Side-chain swaps in a minibinder against a bacterial succinyltransferase

The target is bacterial 2,3,4,5-tetrahydropyridine-2,6-dicarboxylate N-succinyltransferase.

Target sequence: MTQLQEIIEKAWENRDLLNEEATTTAIRKVVDLLDAGELRVAEPIEGGWQVNEWVKKAVVYISQFKKWKP

Starting binder sequence: SPEAEIEAFIKKLGPRNQRLFRKSLRTMERAATGKTSKQKGLDALVTIFEIVDESGPEDSAKIFAAIDDYLLAAKKKRQ

Predicted structure:
């Protein structure tokens, strides 16, 4: 469990955290990693594939901000 | 191939979602290659999430992996 995953999952459970710089920084970092190919929405795992739901949550939030950059 | 996986998934959709999926994927590709804004690409990805969720969870990881591979390949084709 990465620090990014913890931050995004906590913000998903409490939207007030979207006002915190640490939250917006984490969401922006996820998008940067996706762009670089260093993070994927779905990854191969033993016996199949796994969807990184926390990554999907970050994408949903960044789409709602109207701006990609602060 | 990523293209074959994507097309197989699209063929399972109703006509409206086929159009939306194809339009959204094109927008994501344009964003990935710098031909439109990153915000438009992210909005299009949310649309893809919705369409895939409607299809059921069993196929979702495979189609997302194919989309990721498709977009990475498009970035690498930059001259």

All structures and outcomes described here are computed predictions, untested by experiment.

1. The first trial makes the swaps Ala65→Val and Leu72→Asp in helix 4 of the starting binder. Ala65 rests against target Trp49 and forms a backbone hydrogen bond to target Arg40, while Leu72 grazes target Gly37 and Arg40. The pair is predicted to be tolerated without benefit, so the starting design remains the template, the best design so far, on which each trial is built. Val65 trades the hydrogen bond for contact with target Ala42, perhaps an even exchange, and Asp72 finds no lasting partner.

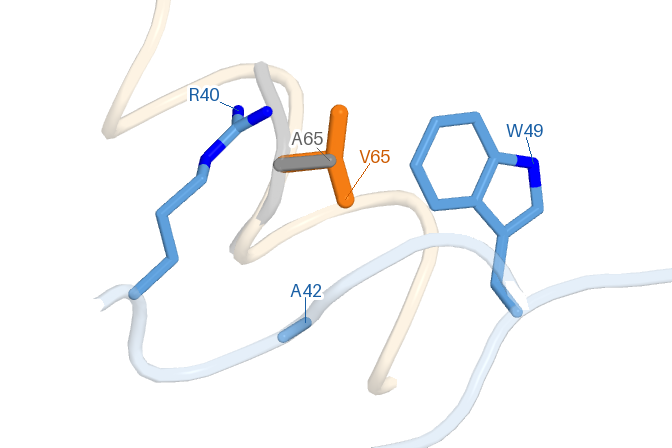
Ala65→Val near target Arg40, Ala42 and Trp49, with the old side chain gray, the new one orange and target residues blue. In every panel, a dashed line is a polar contact in that particular model; a bond that most other predictions lack is treated as absent in the text.

2. Lys38→Arg in helix 3 comes with Asp59→Glu in helix 4. Lys38 forms a salt bridge with target Asp35, whereas Asp59 makes no regular contact. The result is a better predicted binder and becomes the template. Arg38 bridges to both Asp32 and Asp35 of the target and touches its Val31, while Glu59 stays unengaged. The broad guanidinium group plausibly suits the paired carboxylates, although neither swap is tested alone.

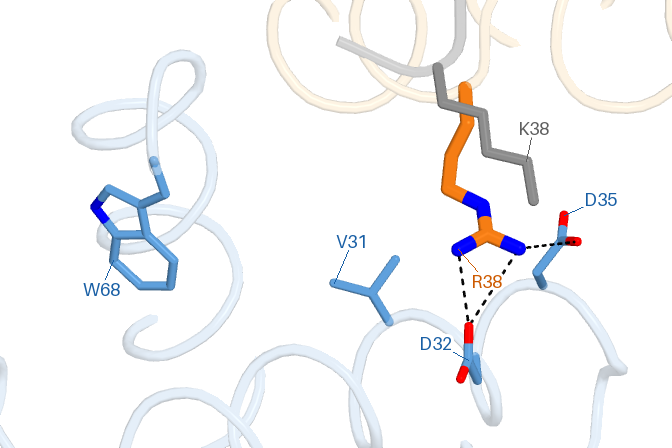
Lys38→Arg beside target Val31, Asp32 and Asp35.

3. This trial combines Phe49→Tyr with Leu72→Ser. Phe49, in helix 3, lies among target Val41, Lys56, Val59 and Val60, and Leu72 brushes target Arg40. The calculation strongly disfavors the pair. Tyr49 loses target Val60, Ser72 has no partner, and binder Phe64 parts from target Val51. A hydroxyl among valines is the likelier culprit, since burying a polar group is costly.

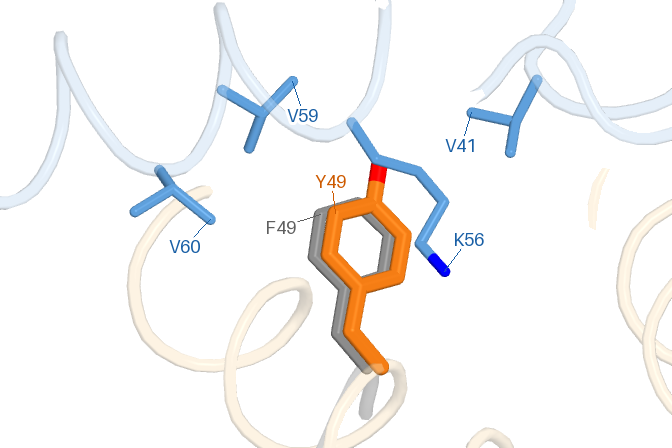
Phe49→Tyr among target Val41, Lys56, Val59 and Val60.

4. Val46→Thr alters a helix 3 residue that touches target Val59, and Ala65→Gln revisits the site by target Arg40 and Trp49. The predicted effect is negative. Both new residues keep these contacts, but binder Asp68 loses a hydrogen bond to the backbone of target Ala42. Added polarity against nonpolar surfaces may be responsible, at either position.

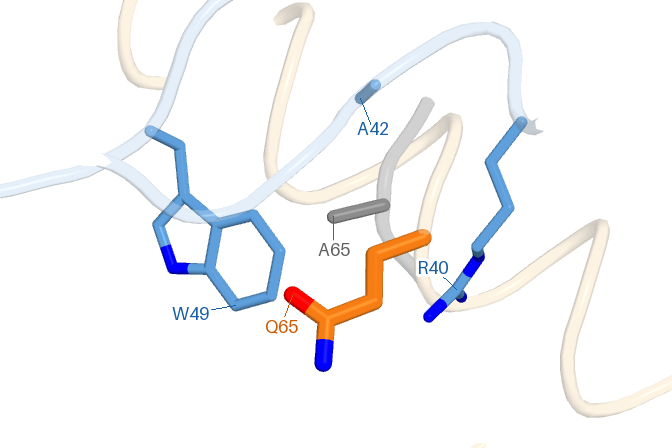
Ala65→Gln near target Arg40, Ala42 and Trp49.

5. Ala65→Leu is paired with Leu72→Ser, changing the alanine against target Trp49 and Arg40 and the leucine at the edge of that arginine. Predicted binding is essentially unchanged, and the template stays. Leu65 spreads over target Ala42, Glu43, Pro44 and Trp49, but its hydrogen bond to Arg40 disappears, as does that from binder Asp68 to target Val41. Wider packing seems to offset the lost bonds.

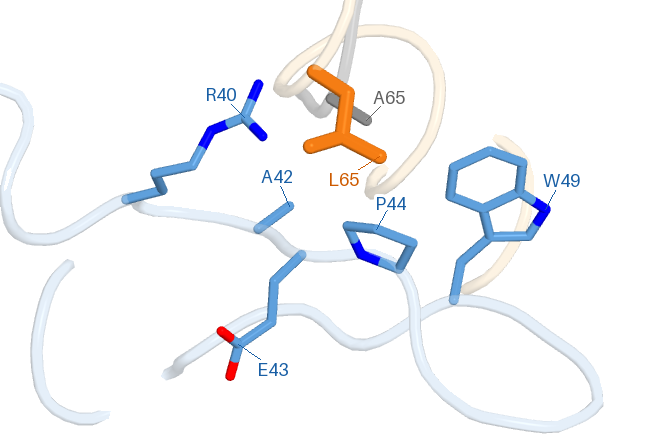
Ala65→Leu with target Arg40, Ala42, Glu43, Pro44 and Trp49.

6. Asp53→His replaces the helix 3 carboxylate that pairs with target Lys56. This swap is expected to reduce affinity. His53 makes no persistent contact, presumably because a mostly neutral ring cannot stand in for the negative half of a salt bridge.

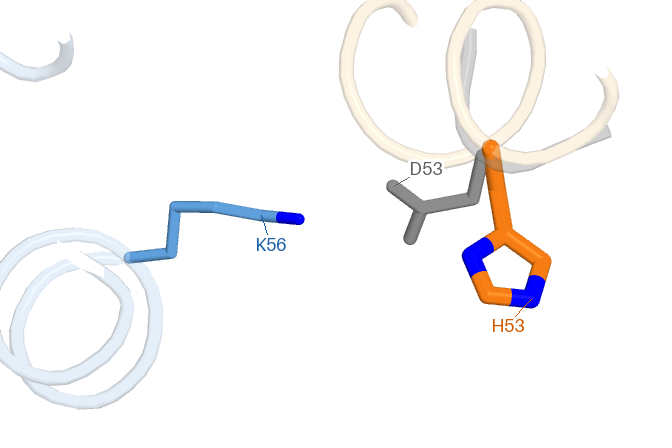
Asp53→His opposite target Lys56.

7. Phe49→Lys and Phe64→Leu change two aromatic residues. Both touch target Val41 and Lys56, with Phe49 also covering the target's Val59 and Val60, and Phe64, from helix 4, its Val51. The variant is a far poorer predicted binder. No reliable binding arrangement emerges, so the new contacts are unknown. A charge amid valines and near a target lysine, together with a smaller residue at 64, could disrupt the hydrophobic core.

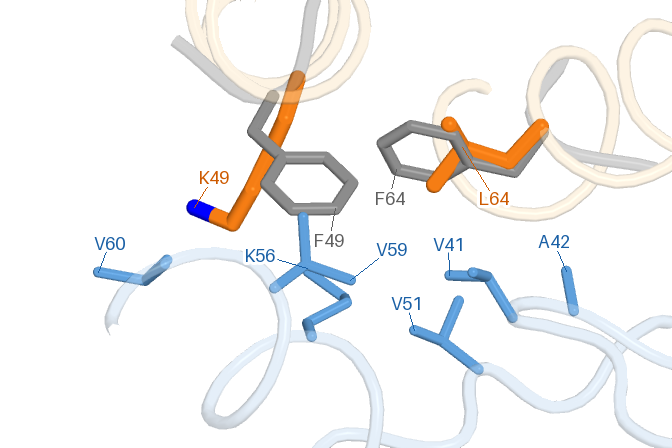
Phe49→Lys and Phe64→Leu with target Val41, Val51, Lys56, Val59 and Val60.

8. Lys75→Glu reverses a charge in helix 4, where the lysine holds target Asp35 through a salt bridge and a hydrogen bond to its backbone. The swap is predicted to be damaging. Glu75 only skims that aspartate, which fits a side chain that repels it and cannot donate the hydrogen bond.

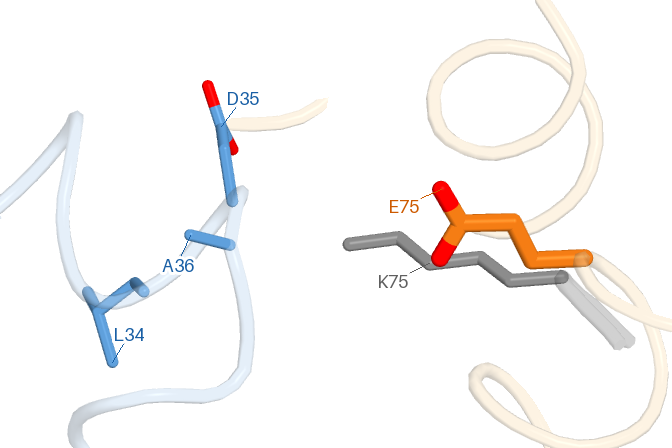
Lys75→Glu near target Leu34, Asp35 and Ala36.

9. Leu45→Phe and Asp53→Leu both fall in helix 3, where Leu45 meets target Val59 and Asp53 pairs with target Lys56. The predicted effect is strongly negative. The binder cannot be placed on the target with confidence. Leucine cannot form the salt bridge and phenylalanine may crowd its site, but their shares of the loss are unresolved.

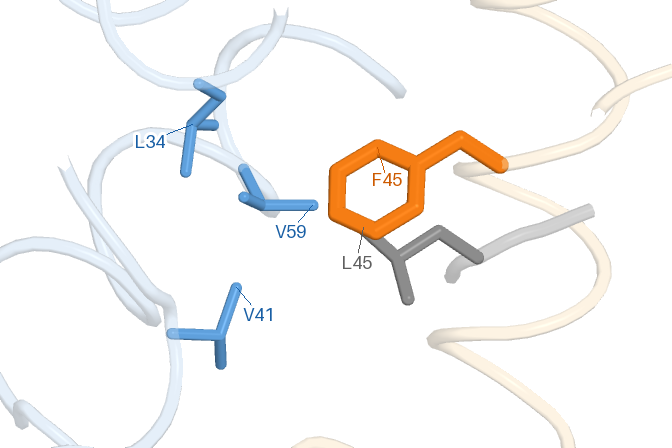
Leu45→Phe with target Leu34, Val41 and Val59.

10. Arg38→Trp and Leu45→Tyr introduce large rings. Arg38 engages target Val31, Asp32 and Asp35, while Leu45 sits against target Val59. Together they are disfavored by the calculation. Trp38 touches target Ile62 instead, and Tyr45 reaches target Val41 as well as Val59. The new packing apparently fails to repay the lost salt bridges, though the tyrosine may carry its own cost.

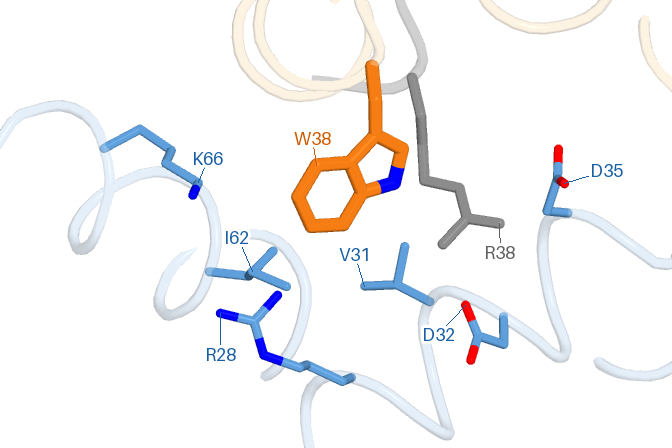
Arg38→Trp near target Val31, Asp32, Asp35 and Ile62.

11. Asp43→Ser accompanies Phe64→Tyr. Asp43, in helix 3, hydrogen-bonds to target Ser63 and pairs with target Lys66, and Phe64 lies on target Val41, Val51 and Lys56. The predicted effect is neutral, and neither swap is kept. Tyr64 preserves the ring's contacts while Ser43 lets go of the target, suggesting that the aspartate's polar links contribute little.

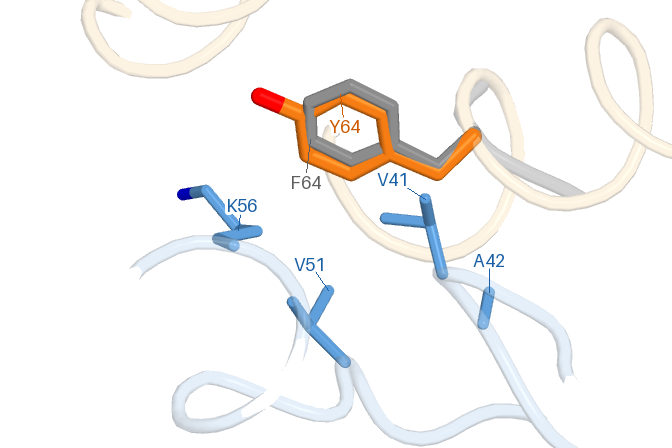
Phe64→Tyr among target Val41, Ala42, Val51 and Lys56.

12. Leu45→Ile exchanges the leucine against target Val59 for its isomer. The outcome is a poorer predicted binder. Ile45 touches the same valine, so the contacts offer no explanation. Branching closer to the backbone may suit the helix or the local fit less well.

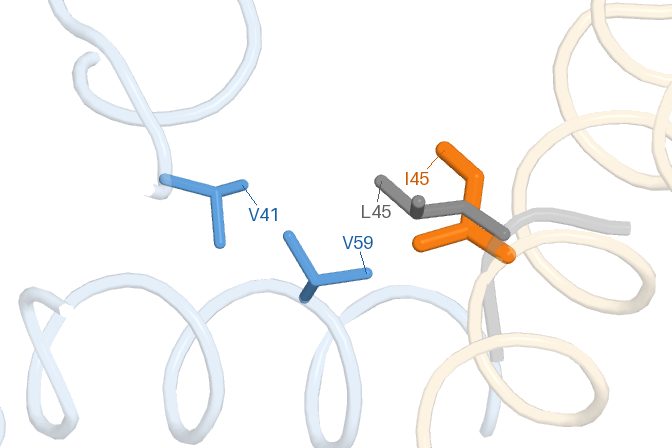
Leu45→Ile beside target Val41 and Val59.

13. Ala61→Trp and Lys62→Phe change neighbors in helix 4. Ala61 nestles against target Trp49 and Gln50, and Lys62 lightly touches the same tryptophan. Affinity is expected to fall. Trp61 retains only Trp49, Phe62 has no stable partner, and binder Asp68 loses its hydrogen bonds to target Val41 and Ala42. The added bulk may push the helix out of position.

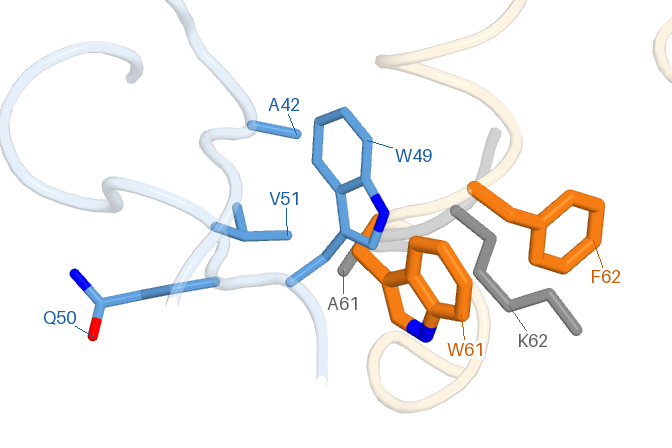
Ala61→Trp and Lys62→Phe near target Trp49, Gln50 and Val51.

14. Lys75→Ala trims away the amine that bonds to the side chain and backbone of target Asp35. The calculation disfavors this swap. Ala75 no longer holds the target. Read with trial 8, this suggests that the lysine's bonds are useful in themselves, since predicted binding suffers even without repulsion.

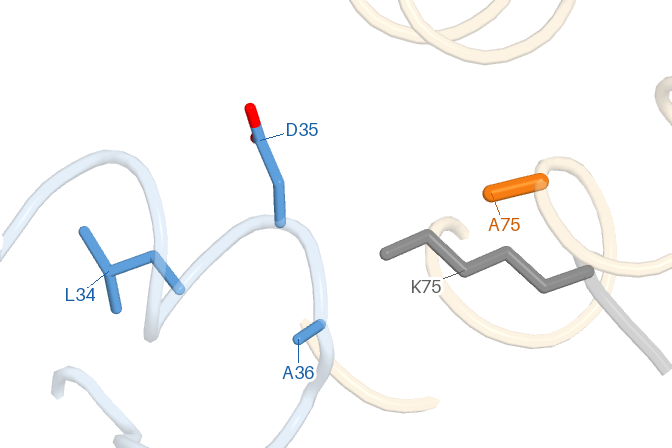
Lys75→Ala near target Leu34, Asp35 and Ala36.

15. Leu42→Lys puts a charge in helix 3 where leucine lies against target Val31 and Ile62. The swap is expected to enhance affinity greatly, and this design becomes the template. Lys42 keeps both contacts, adds target Val59 and forms a salt bridge with target Asp35. Its hydrocarbon stem probably does the leucine's job while its amine reaches the acid bordering the nonpolar patch.

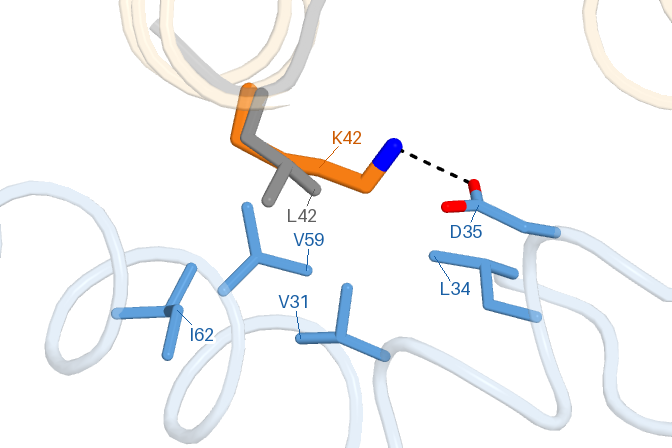
Leu42→Lys with target Val31, Asp35, Val59 and Ile62.

16. Gln39→Phe in helix 3 is joined by Lys62→Gln. Gln39 leans on target Lys66, and Lys62 grazes target Trp49. The combination is predicted to be damaging. Gln62 settles against the tryptophan, but Phe39 leaves the lysine and scarcely reaches target Ile62. Binder Phe49 and Asp68 also lose contacts, hinting at a wider shift that either swap could cause.

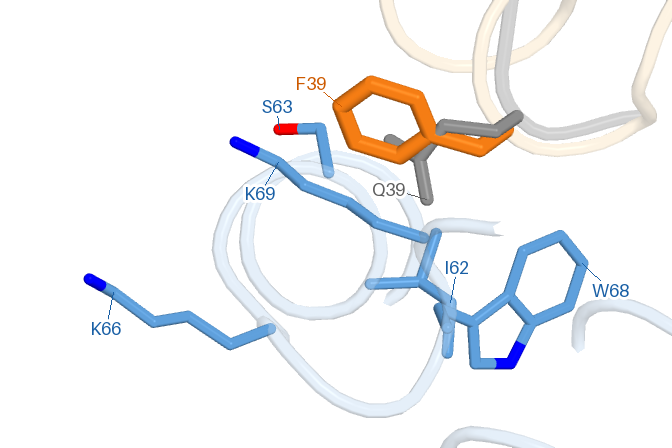
Gln39→Phe near target Ile62, Ser63 and Lys66.

17. Phe49→Ile places a smaller nonpolar residue where the ring spans target Val41, Lys56, Val59 and Val60. A much poorer predicted binder results. Ile49 misses target Val41 and Val60, and binder Lys42 and Val46 lose some packing too. Hydrophobicity alone appears insufficient without the ring's reach and shape.

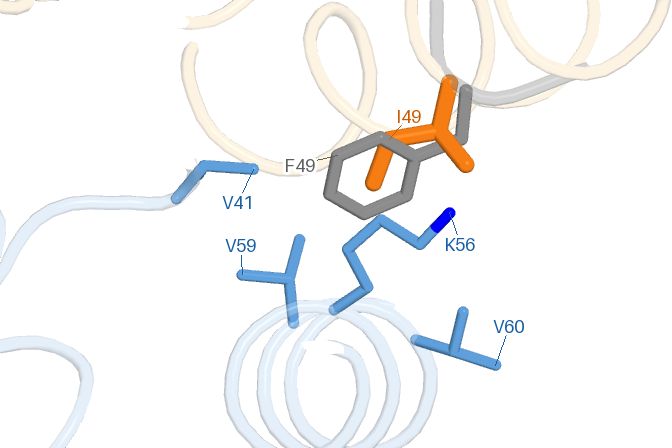
Phe49→Ile among target Val41, Lys56, Val59 and Val60.

The best design comes from trial 15 and carries Lys38→Arg, Leu42→Lys and Asp59→Glu. It is a far better predicted binder than the start, with a confidently modelled interface.

Final binder sequence: SPEAEIEAFIKKLGPRNQRLFRKSLRTMERAATGKTSRQKGKDALVTIFEIVDESGPEESAKIFAAIDDYLLAAKKKRQ

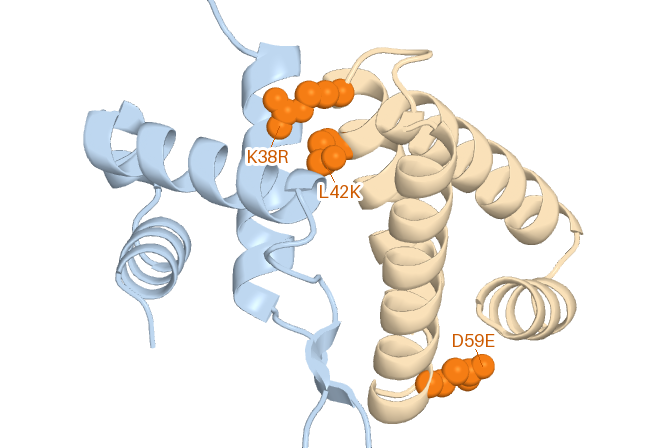
The final complex, with the target pale blue, the binder pale orange and the side chains that differ from the start as orange spheres.

The predictions favor a closely fitted nonpolar center on binder helices 3 and 4. Phenylalanine is preferred at 49 among the target's valines, supported by Leu45, Val46 and an aromatic ring at 64. Around this center they favor complementary charges: binder Arg38, Lys42 and Lys75 near target Asp35, with the arginine also reaching target Asp32, and binder Asp53 opposite target Lys56. Position 42 benefits from a side chain that offers both packing and positive charge. Binder Asp68 and Asp69, never swapped, hold the target's Arg40 to Ala42 segment, while binder positions 43 and 72 appear permissive and 65 accepts valine or leucine in the pairs tried. The calculations argue against polar or smaller residues at 49, reshaping Leu45, removing the charge at 53 or 75, and bulky rings at 61 and 62 together.